The target was an H-type lectin domain-containing protein from an unclassified Symploca, and the sequence used may be a single domain of it.

Target sequence: MAELIQREQANKTSPGSLTISFPTKYKSKPVVVISPYWQGQNKQISYIPTINKVTKKNFQVVSDNYADNYYVSWIAVGEV

The site consisted largely of loops, spanning T13 to G16, Q39, Q41 to Q44, D64 and Y66 to N69, together with the strand residues N11, S17, L18, T19 and Y71. The binder was an antibody Fv.

Starting design: VH: QVQLQQSGAELVRPGTSVKISCKASGYTFTDYLMGWVKQRPGHGLEWIGDIIFEDGRINYNEKFKGKATLTADTSSSTAYMQLSSLTSEDSAVYFCATRRGLRDYWGQGTTLTVSS VL: DIQMTQSSSSFSVSLGDRTTITCKASEDAQGSLAWFQQKPGNAPRLLISGATTLQTGVPSRFSGSGSGKDYTLSITSLQTEDVATYYCQQRQKKQRTFGGGTKLEIK

Predicted starting complex, target first:
């Protein structure tokens, strides 16, 4: 069994949920950590993202952002 | 394939209402918002509003409050825009649009002609 | 609300030239600025989001820059298929607003 770290930034441009799929499916639910990331010039500390659901294939992020330059940086760790 | 298919052109009289549909396919409809845009010749593009399906939130351009009503039927993956009390100023092409990651998707446009 | 101004409504350019289109916001748009291309009879096409982020399938000759109130779209080595009308849109606020558009024509 191998442990796999997958990581990326997802551009989230609207409020509500966004489902993010892992490039490689895990055998079971991985541990996922997220952070908001403003690309460029935004000075806000608002729109804290939260994880709603985690499965072996994907996870769901919730936030209330509207701006185009809002991202969710994420890291997942689990076995494959 | 992601596709947004709008209802056909409408020719209507002033004072009536019309309902334009936008059927989505090829993605999870409820994960995204649907925006609506008006384009009149010589007036460029105007944002009308958007509907956020997950929580039912609707954001209108203040200019279109009372004119446009946005709704959706998640079971058929279809967004609707009703325009009321039509005047010649409402004659335009209307687009629905959404965005997934680094791509946008637009309907083909619905031409509305309001004439007496 | 944030008003968007594109100072030129149209201009002519030569094939292969570099050209820029400008967009000015009435308030700080904080880099939440999109650029669209529209050809006659077609829906708009998103080229750039977040002021600088190139969208999937958009040729690398397109690029975006700017901050605060001042934003630009650049096209290097203009091609015939780049003849279109270009719109900016701010997405910093819920009240999205478009610029008036800039039409590119070939000399």
């Amino acid at each position: 069994m191998a442990e796999l770290i997958q990581r990326e930034q997802a551009n989230k441009t609207s409020p509500g949920s966004l489902t993010i799929s892992f490039p490689t499916k895990y055998k079971s639910k991985p541990v996922v950590v997220i952070s908001p990331y403003w690309q460029g010039q935004n000075k806000q500390i608002s729109y804290i993202p939260t994880i709603n659901k985690v499965t072996k294939k994907n996870f769901q992020v919730v936030s209330d952002n509207y701006a185009d330059n809002y991202y969710v940086s994420w890291i997942a760790v689990g076995e494959v | 394939q992601v596709q947004l298919q709008q209802s056909g052109a409408e020719l209507v009289r002033p004072g009536t209402s019309v309902k334009i549909s936008c059927k989505a396919s090829g993605y999870t409809f409820t994960d995204y918002l649907m925006g609506w845009v008006k384009q009149r010749p010589g007036h460029g593009l105007e944002w009308i509003g958007d509907i956020i399906f997950e929580d039912g939130r609707i954001n209108y351009n203040e200019k279109f409050k009372g004119k446009a009503t946005l709704t959706a039927d998640t079971s058929s993956s279809t967004a609707y825009m009703q325009l009321s009390s039509l005047t010649s100023e409402d004659s335009a092409v209307y687009f629905c649009a959404t965005r997934r990651g680094l791509r946008d998707y637009w309907g083909q446009g619905t031409t509305l002609t309001v004439s007496s | 609300d944030i008003q968007m101004t594109q100072s030129s409504s149209s201009f002519s350019v030569s094939l292969g030239d570099r050209t820029t289109i400008t967009c000015k916001a009435s308030e700080d748009a904080q880099g939440s600025l999109a650029w669209f291309q529209q050809k006659p009879g077609n829906a708009p096409r998103l080229l750039i989001s977040g002021a600088t982020t190139l969208q999937t399938g958009v040729p690398s000759r397109f690029s975006g820059s700017g901050s605060g109130k001042d934003y630009t779209l650049s096209i290097t080595s203009l091609q015939t298929e780049d003849v279109a009308t270009y719109y900016c849109q701010q997405r910093q606020k819920k009240q999205r607003t478009f610029g008036g558009g800039t039409k590119l024509e070939i000399k």

Binder residues are marked VH or VL and numbered sequentially along each chain, while unmarked residues belong to the target. Every structure here was computed, and every change in binding reflects how a prediction model rated the interface, with nothing measured.

In round 1, VL Q30A + VL T53F scored below the starting design. VL Q30, in CDR-L1, had rested against N42 and hydrogen-bonded through its backbone to N69, while VL T53, in CDR-L2, only grazed Q39 and Y71. The variant could not be placed on the target with confidence. Either the lost glutamine or the added aromatic bulk might have been responsible, and both mutations were dropped.

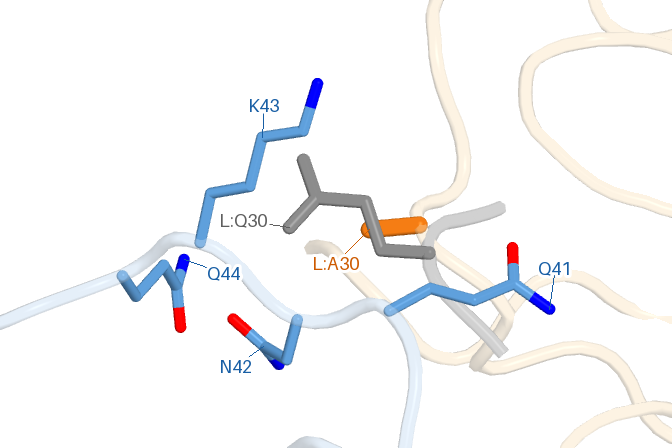
VL Q30A is shown near target Q41 to Q44, with the old side chain in gray, the new one in orange and target residues in blue. Each close-up shows one of several predicted models, with close polar atoms joined by dashes; the text counts only contacts that most of the models share.

Round 2 tested VL G31N, which was predicted to be neutral. The CDR-L1 glycine had brushed Q41 and N69, and the asparagine packed against Q41. There seemed to be room for a side chain, but filling it brought no advantage, so the glycine stayed.

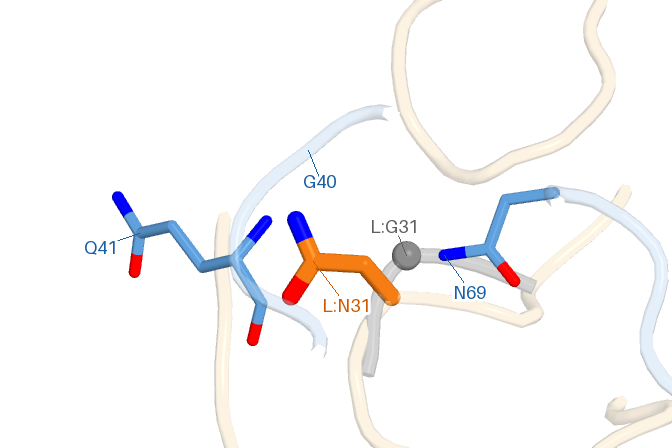
VL G31N is shown with target G40, Q41 and N69.

VH R57Y, in round 3, was predicted to bind far more weakly. This CDR-H2 arginine had lain against P15 and formed a salt bridge with D64. With tyrosine, no reliable binding mode emerged. An aromatic ring can stack on proline but offers no positive charge to an aspartate, which suggested that the salt bridge mattered.

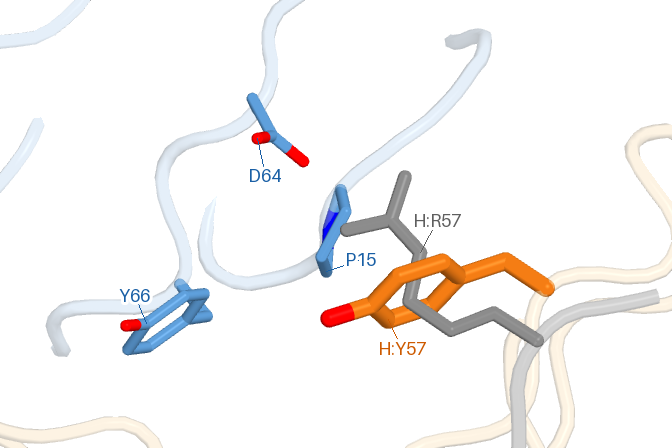
VH R57Y is shown with target P15, D64 and Y66.

Round 4 combined VH E54D + VH N59Y, both in CDR-H2, and scored below the starting design. The shorter aspartate kept the glutamate's hydrogen bonds to the side chain and backbone of S17 but lost its packing there. VH N59 had packed against and hydrogen-bonded to Y66, whereas the tyrosine found no lasting contact. VL K94 and VL R96 also let go of Y66, although VL S49 gained packing on D68. The loosened hold on Y66 was a plausible cause, but the mutations were not tested separately.

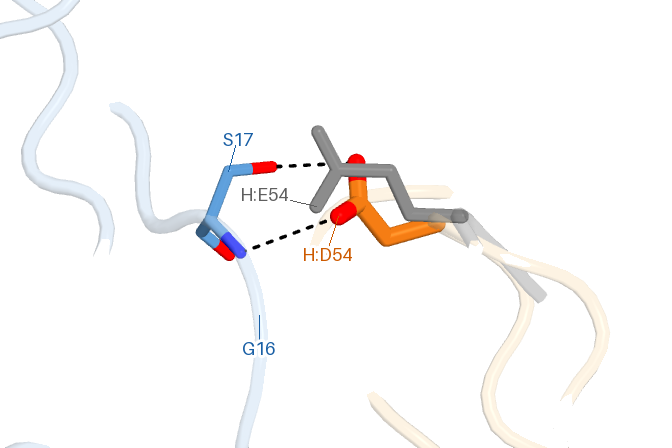
VH E54D is shown with target G16 and S17.

In round 5, VH D31S + VL Q92E was predicted to be deleterious. VH D31, in CDR-H1, had lightly touched S17 and T19, and the serine made no stable contact. In CDR-L3, the glutamate replaced glancing contacts with N42, Q44 and A67 with a salt bridge to K43, and VH L102 gained packing on N11. These contacts did not explain the decline, a reminder that a new ion pair need not improve an interface.

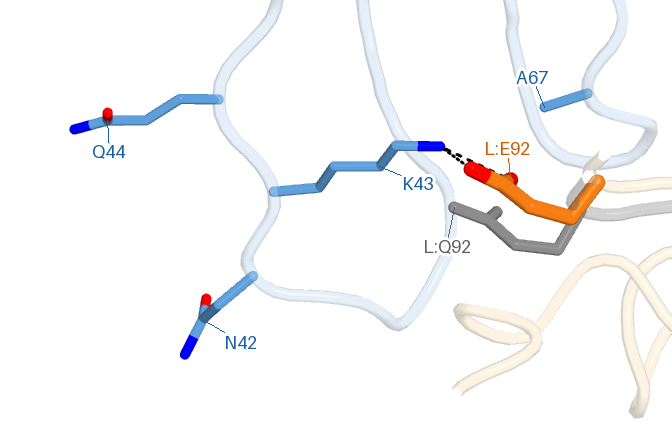
VL Q92E is shown with target N42, K43, Q44 and A67.

The round 6 pair, VH E54Q + VH R57L, scored far below the starting design. It removed the charge from both the glutamate that bonded to S17 and the arginine that paired with D64, and the modelled complex became uncertain. In light of round 3, losing the arginine was the likelier cause, though the glutamine could have contributed.

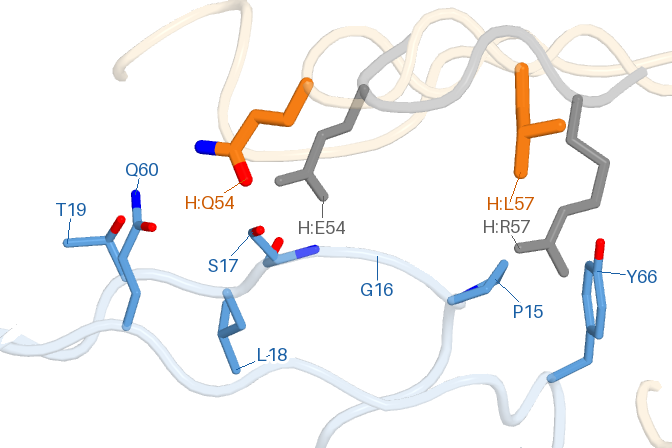
VH E54Q + VH R57L is shown with target P15 to T19, Q60 and Y66.

Round 7 introduced VH R100N + VL R91N, and the variant was predicted to bind more tightly. Position 100, in CDR-H3, had no persistent target contact before or after. VL R91, in CDR-L3, had packed against D68 and formed a salt bridge with it. The asparagine kept the packing and hydrogen-bonded to both the side chain and backbone of D68. VL S32 switched its hydrogen bond from the D68 backbone to N69, and VH L33 gained a backbone hydrogen bond to S14 and packing on Y66.

A compact amide may have fitted this loop better than a long arginine, although an indirect effect of VH R100N could not be excluded. Both mutations were carried forward in what became the best design so far.

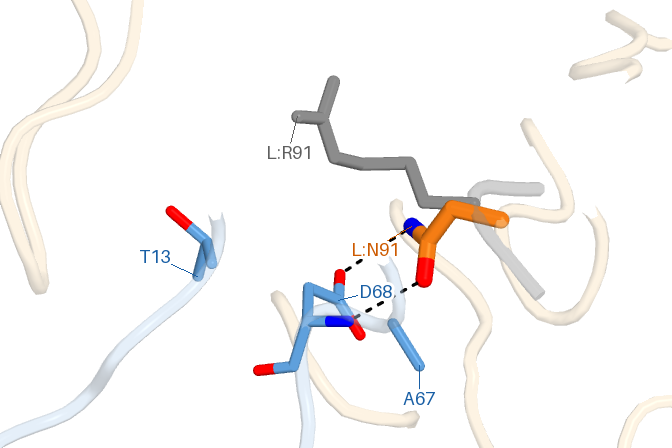
VL R91N is shown with target T13, A67 and D68.

In round 8, VH R57F scored far below that new design. The salt bridge to D64 was again removed, and no trustworthy complex was obtained. Tyrosine, leucine and phenylalanine had now all appeared at this position in much poorer variants, consistent with a need for arginine's charge and reach.

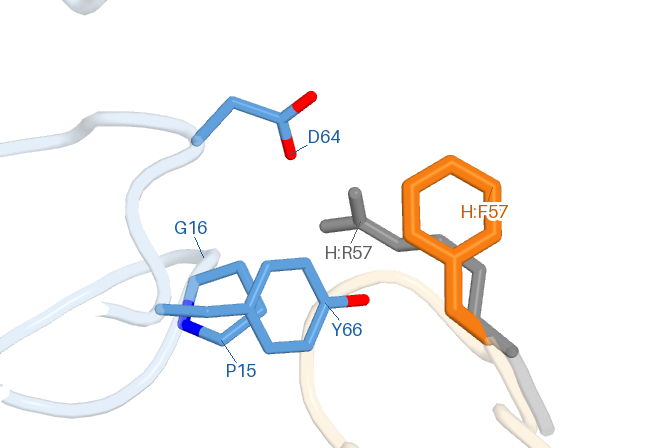
VH R57F, laid onto the earlier design's pose, is shown with target P15, G16, D64 and Y66.

Round 9 tried VH Y32L, with no appreciable change in predicted binding. In the best design so far, this CDR-H1 tyrosine leaned on L18, a contact the leucine did not maintain. VH L33 gained packing on P15 but lost its bond to S14, while VH E54 lost packing on S17 and VH N59 its bond to Y66. These contacts appeared to be negotiable, and the mutation was not kept.

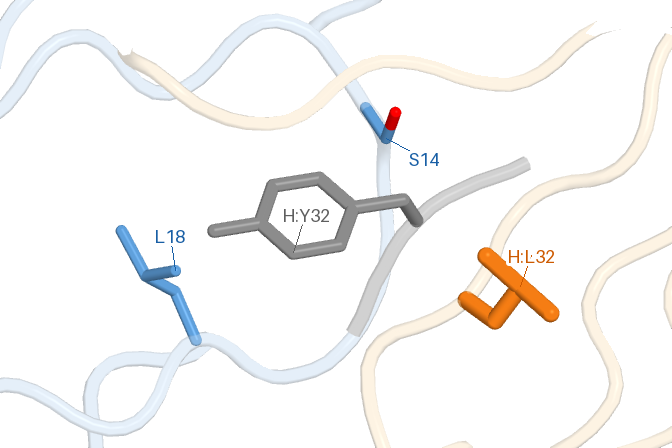
VH Y32L is shown with target S14 and L18.

Next door, VH L33N was predicted to be deleterious in round 10. The leucine had packed against S14 and Y66, with a backbone hydrogen bond to S14. Asparagine hydrogen-bonded to S14 and the P15 backbone but gave up the packing. Despite small gains at G16, Q41 and A67, VH N59 and VL R96 each lost a contact with Y66, and VH E54 lost its bond to the S17 backbone. Nonpolar bulk between S14 and Y66 was probably worth more than the new polar bonds.

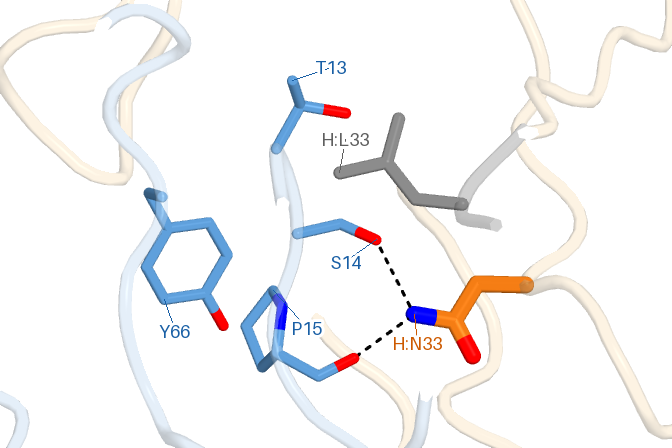
VH L33N is shown with target T13, S14, P15 and Y66.

Round 11 paired VH N59R + VH R99F, which scored far below the best design so far. VH N59 had held Y66, and VH R99, in CDR-H3, had hydrogen-bonded to N11 and formed a salt bridge with D68. The variant's placement was too uncertain to read new contacts from. Either lost polar interactions or poorly accommodated side chains could have been the cause.

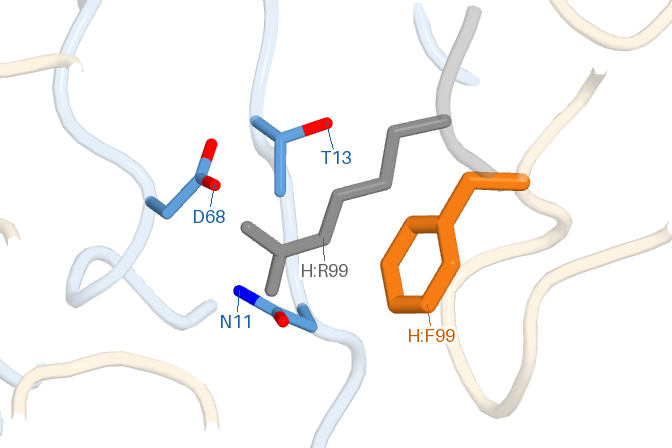
VH R99F is shown with target N11, T13 and D68.

In round 12, VH E54L + VL S32G was predicted to be neutral. Leucine abandoned the glutamate's contacts with S17 and settled against G16 and V62. Glycine lost the serine's hydrogen bond to N69 and merely skimmed A67 to N69. The light chain gained hydrogen bonds to Q41, K43 and Y71, while VH L33 lost its bond to S14 and both it and VH N59 lost packing on Y66. The S17 bonds thus seemed replaceable, at least in this combination, but neither mutation was retained.

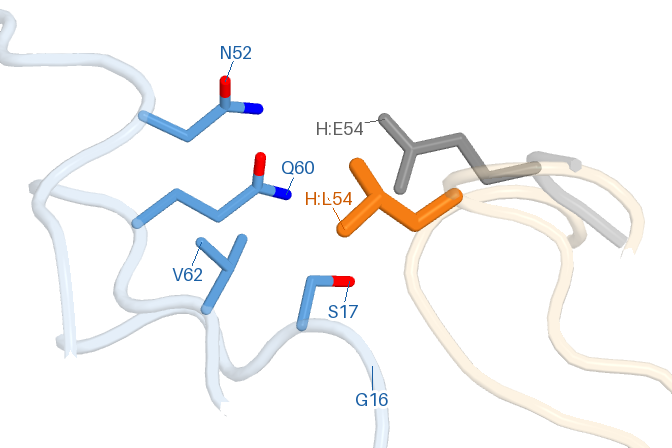
VH E54L is shown with target G16, S17, N52, Q60 and V62, with the old binder laid onto the new pose.

VH D31N, in round 13, scored about level with the best design so far and was set aside. In that design the aspartate packed against L18 and hydrogen-bonded to the T19 backbone, whereas the asparagine only brushed S14 and S17. This strand contact apparently contributed little.

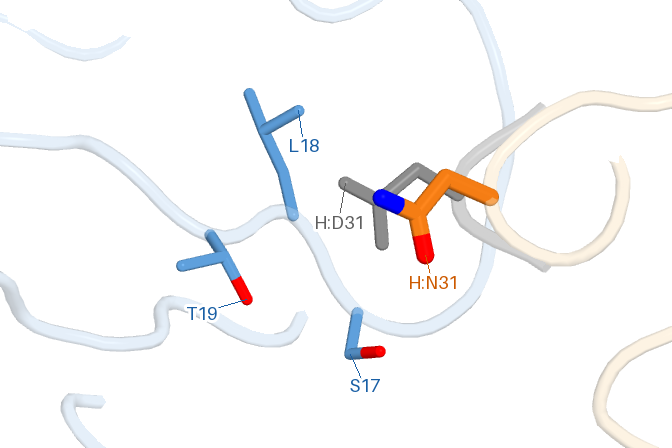
VH D31N is shown with target S17, L18 and T19.

Round 14 brought VH D31E + VL N91Y, predicted to bind far more weakly. The longer glutamate kept the aspartate's contacts and added packing and a hydrogen bond at T19. The tyrosine packed against A67 and D68 but lost the asparagine's hydrogen bonds to D68. The bonds from VL Q30 and VL S32 to N69, and from VL G50 to D68, also disappeared. The bulky ring had probably disrupted this polar network, though it was never tested alone.

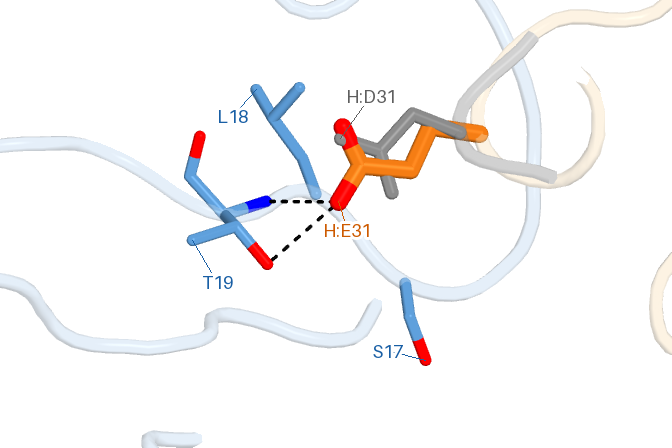
VH D31E is shown with target S17, L18 and T19.

In round 15, VL T52V was predicted to be neutral. Valine resembles threonine in shape but lacks its hydroxyl, and the hydrogen bond from this CDR-L2 position to Q39 faded to a light touch. VH R99 also lost its bond to N11. Neither bond appeared essential, and the threonine remained.

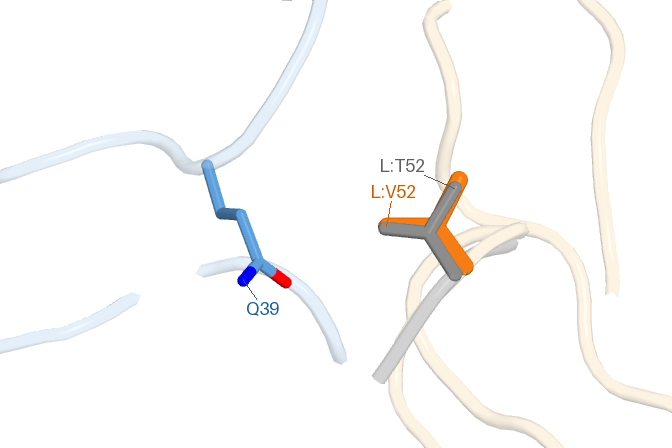
VL T52V is shown with target Q39.

For round 16, VH R99A + VL L33S left predicted binding essentially unchanged and was not adopted. Alanine gave up the arginine's bond to N11 and salt bridge with D68, only grazing T13 and S14. VL position 33, in CDR-L1, stayed marginally in touch with D68, and VH N59 lost packing on Y66. Since the arginine could be spared here, round 11 more likely reflected the phenylalanine's bulk or VH N59R than the missing salt bridge.

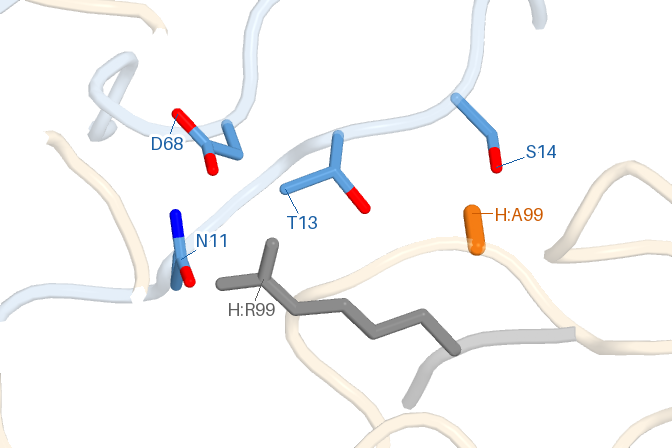
VH R99A is shown with target N11, T13, S14 and D68.

Round 17 tested VH I52L, which scored above the best design so far and was kept. The CDR-H2 isoleucine had packed against P15 and Y66, and the leucine against P15 alone. VH L33 now reached P15 too, and the backbones of VL G31 and framework residue VL G66 hydrogen-bonded to Q41, while VL T52 lost its bond to Q39. Moving the side chain's branch point may have let both chains seat better, as the mutated residue itself gained no contact.

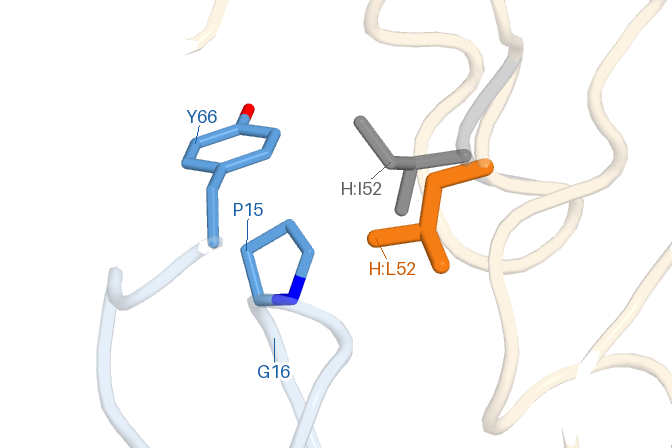
VH I52L is shown with target P15, G16 and Y66.

The best design overall carried VH I52L + VH R100N + VL R91N. It was predicted to bind far more tightly than the starting design, with moderate confidence in the modelled interface.

Final design: VH: QVQLQQSGAELVRPGTSVKISCKASGYTFTDYLMGWVKQRPGHGLEWIGDILFEDGRINYNEKFKGKATLTADTSSSTAYMQLSSLTSEDSAVYFCATRNGLRDYWGQGTTLTVSS VL: DIQMTQSSSSFSVSLGDRTTITCKASEDAQGSLAWFQQKPGNAPRLLISGATTLQTGVPSRFSGSGSGKDYTLSITSLQTEDVATYYCQQNQKKQRTFGGGTKLEIK

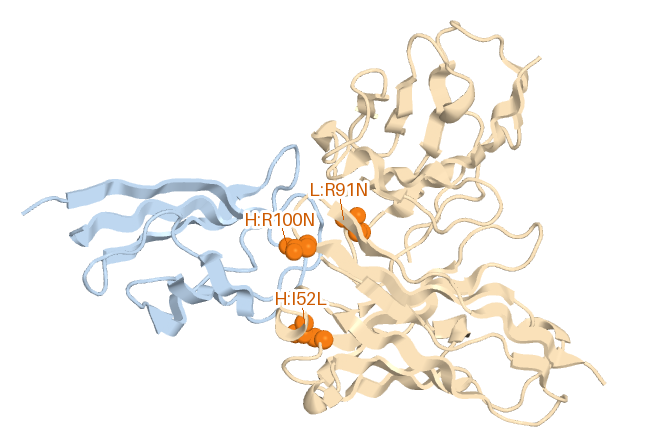
The whole final complex is shown with the target in pale blue, the binder in pale orange and the side chains that differ from the start as orange spheres.

For this target, the predictions favored arginine at VH 57 to pair with D64, and aliphatic side chains around S14, P15 and Y66, with leucine at both VH 33 and VH 52. At D68 they favored a small polar amide at VL 91, supported by light-chain hydrogen bonds to N69 and Q41, although that asparagine's benefit was seen only alongside VH R100N. Asparagine at VH 59, facing Y66, and glutamine at VL 30, facing N42, were worth keeping on weaker evidence from paired mutations.

There was more latitude at VH 31, 32, 54 and 99 and at VL 31, 32, 33 and 52, where at least one replacement was tolerated, alone or in a pair. The predictions argued against aromatic or nonpolar residues at VH 57, a polar amide at VH 33 and, less certainly, large rings at VL 91, VH 59 or VH 99. Extra hydrogen bonds or salt bridges at the edges of the site did not by themselves signal tighter predicted binding.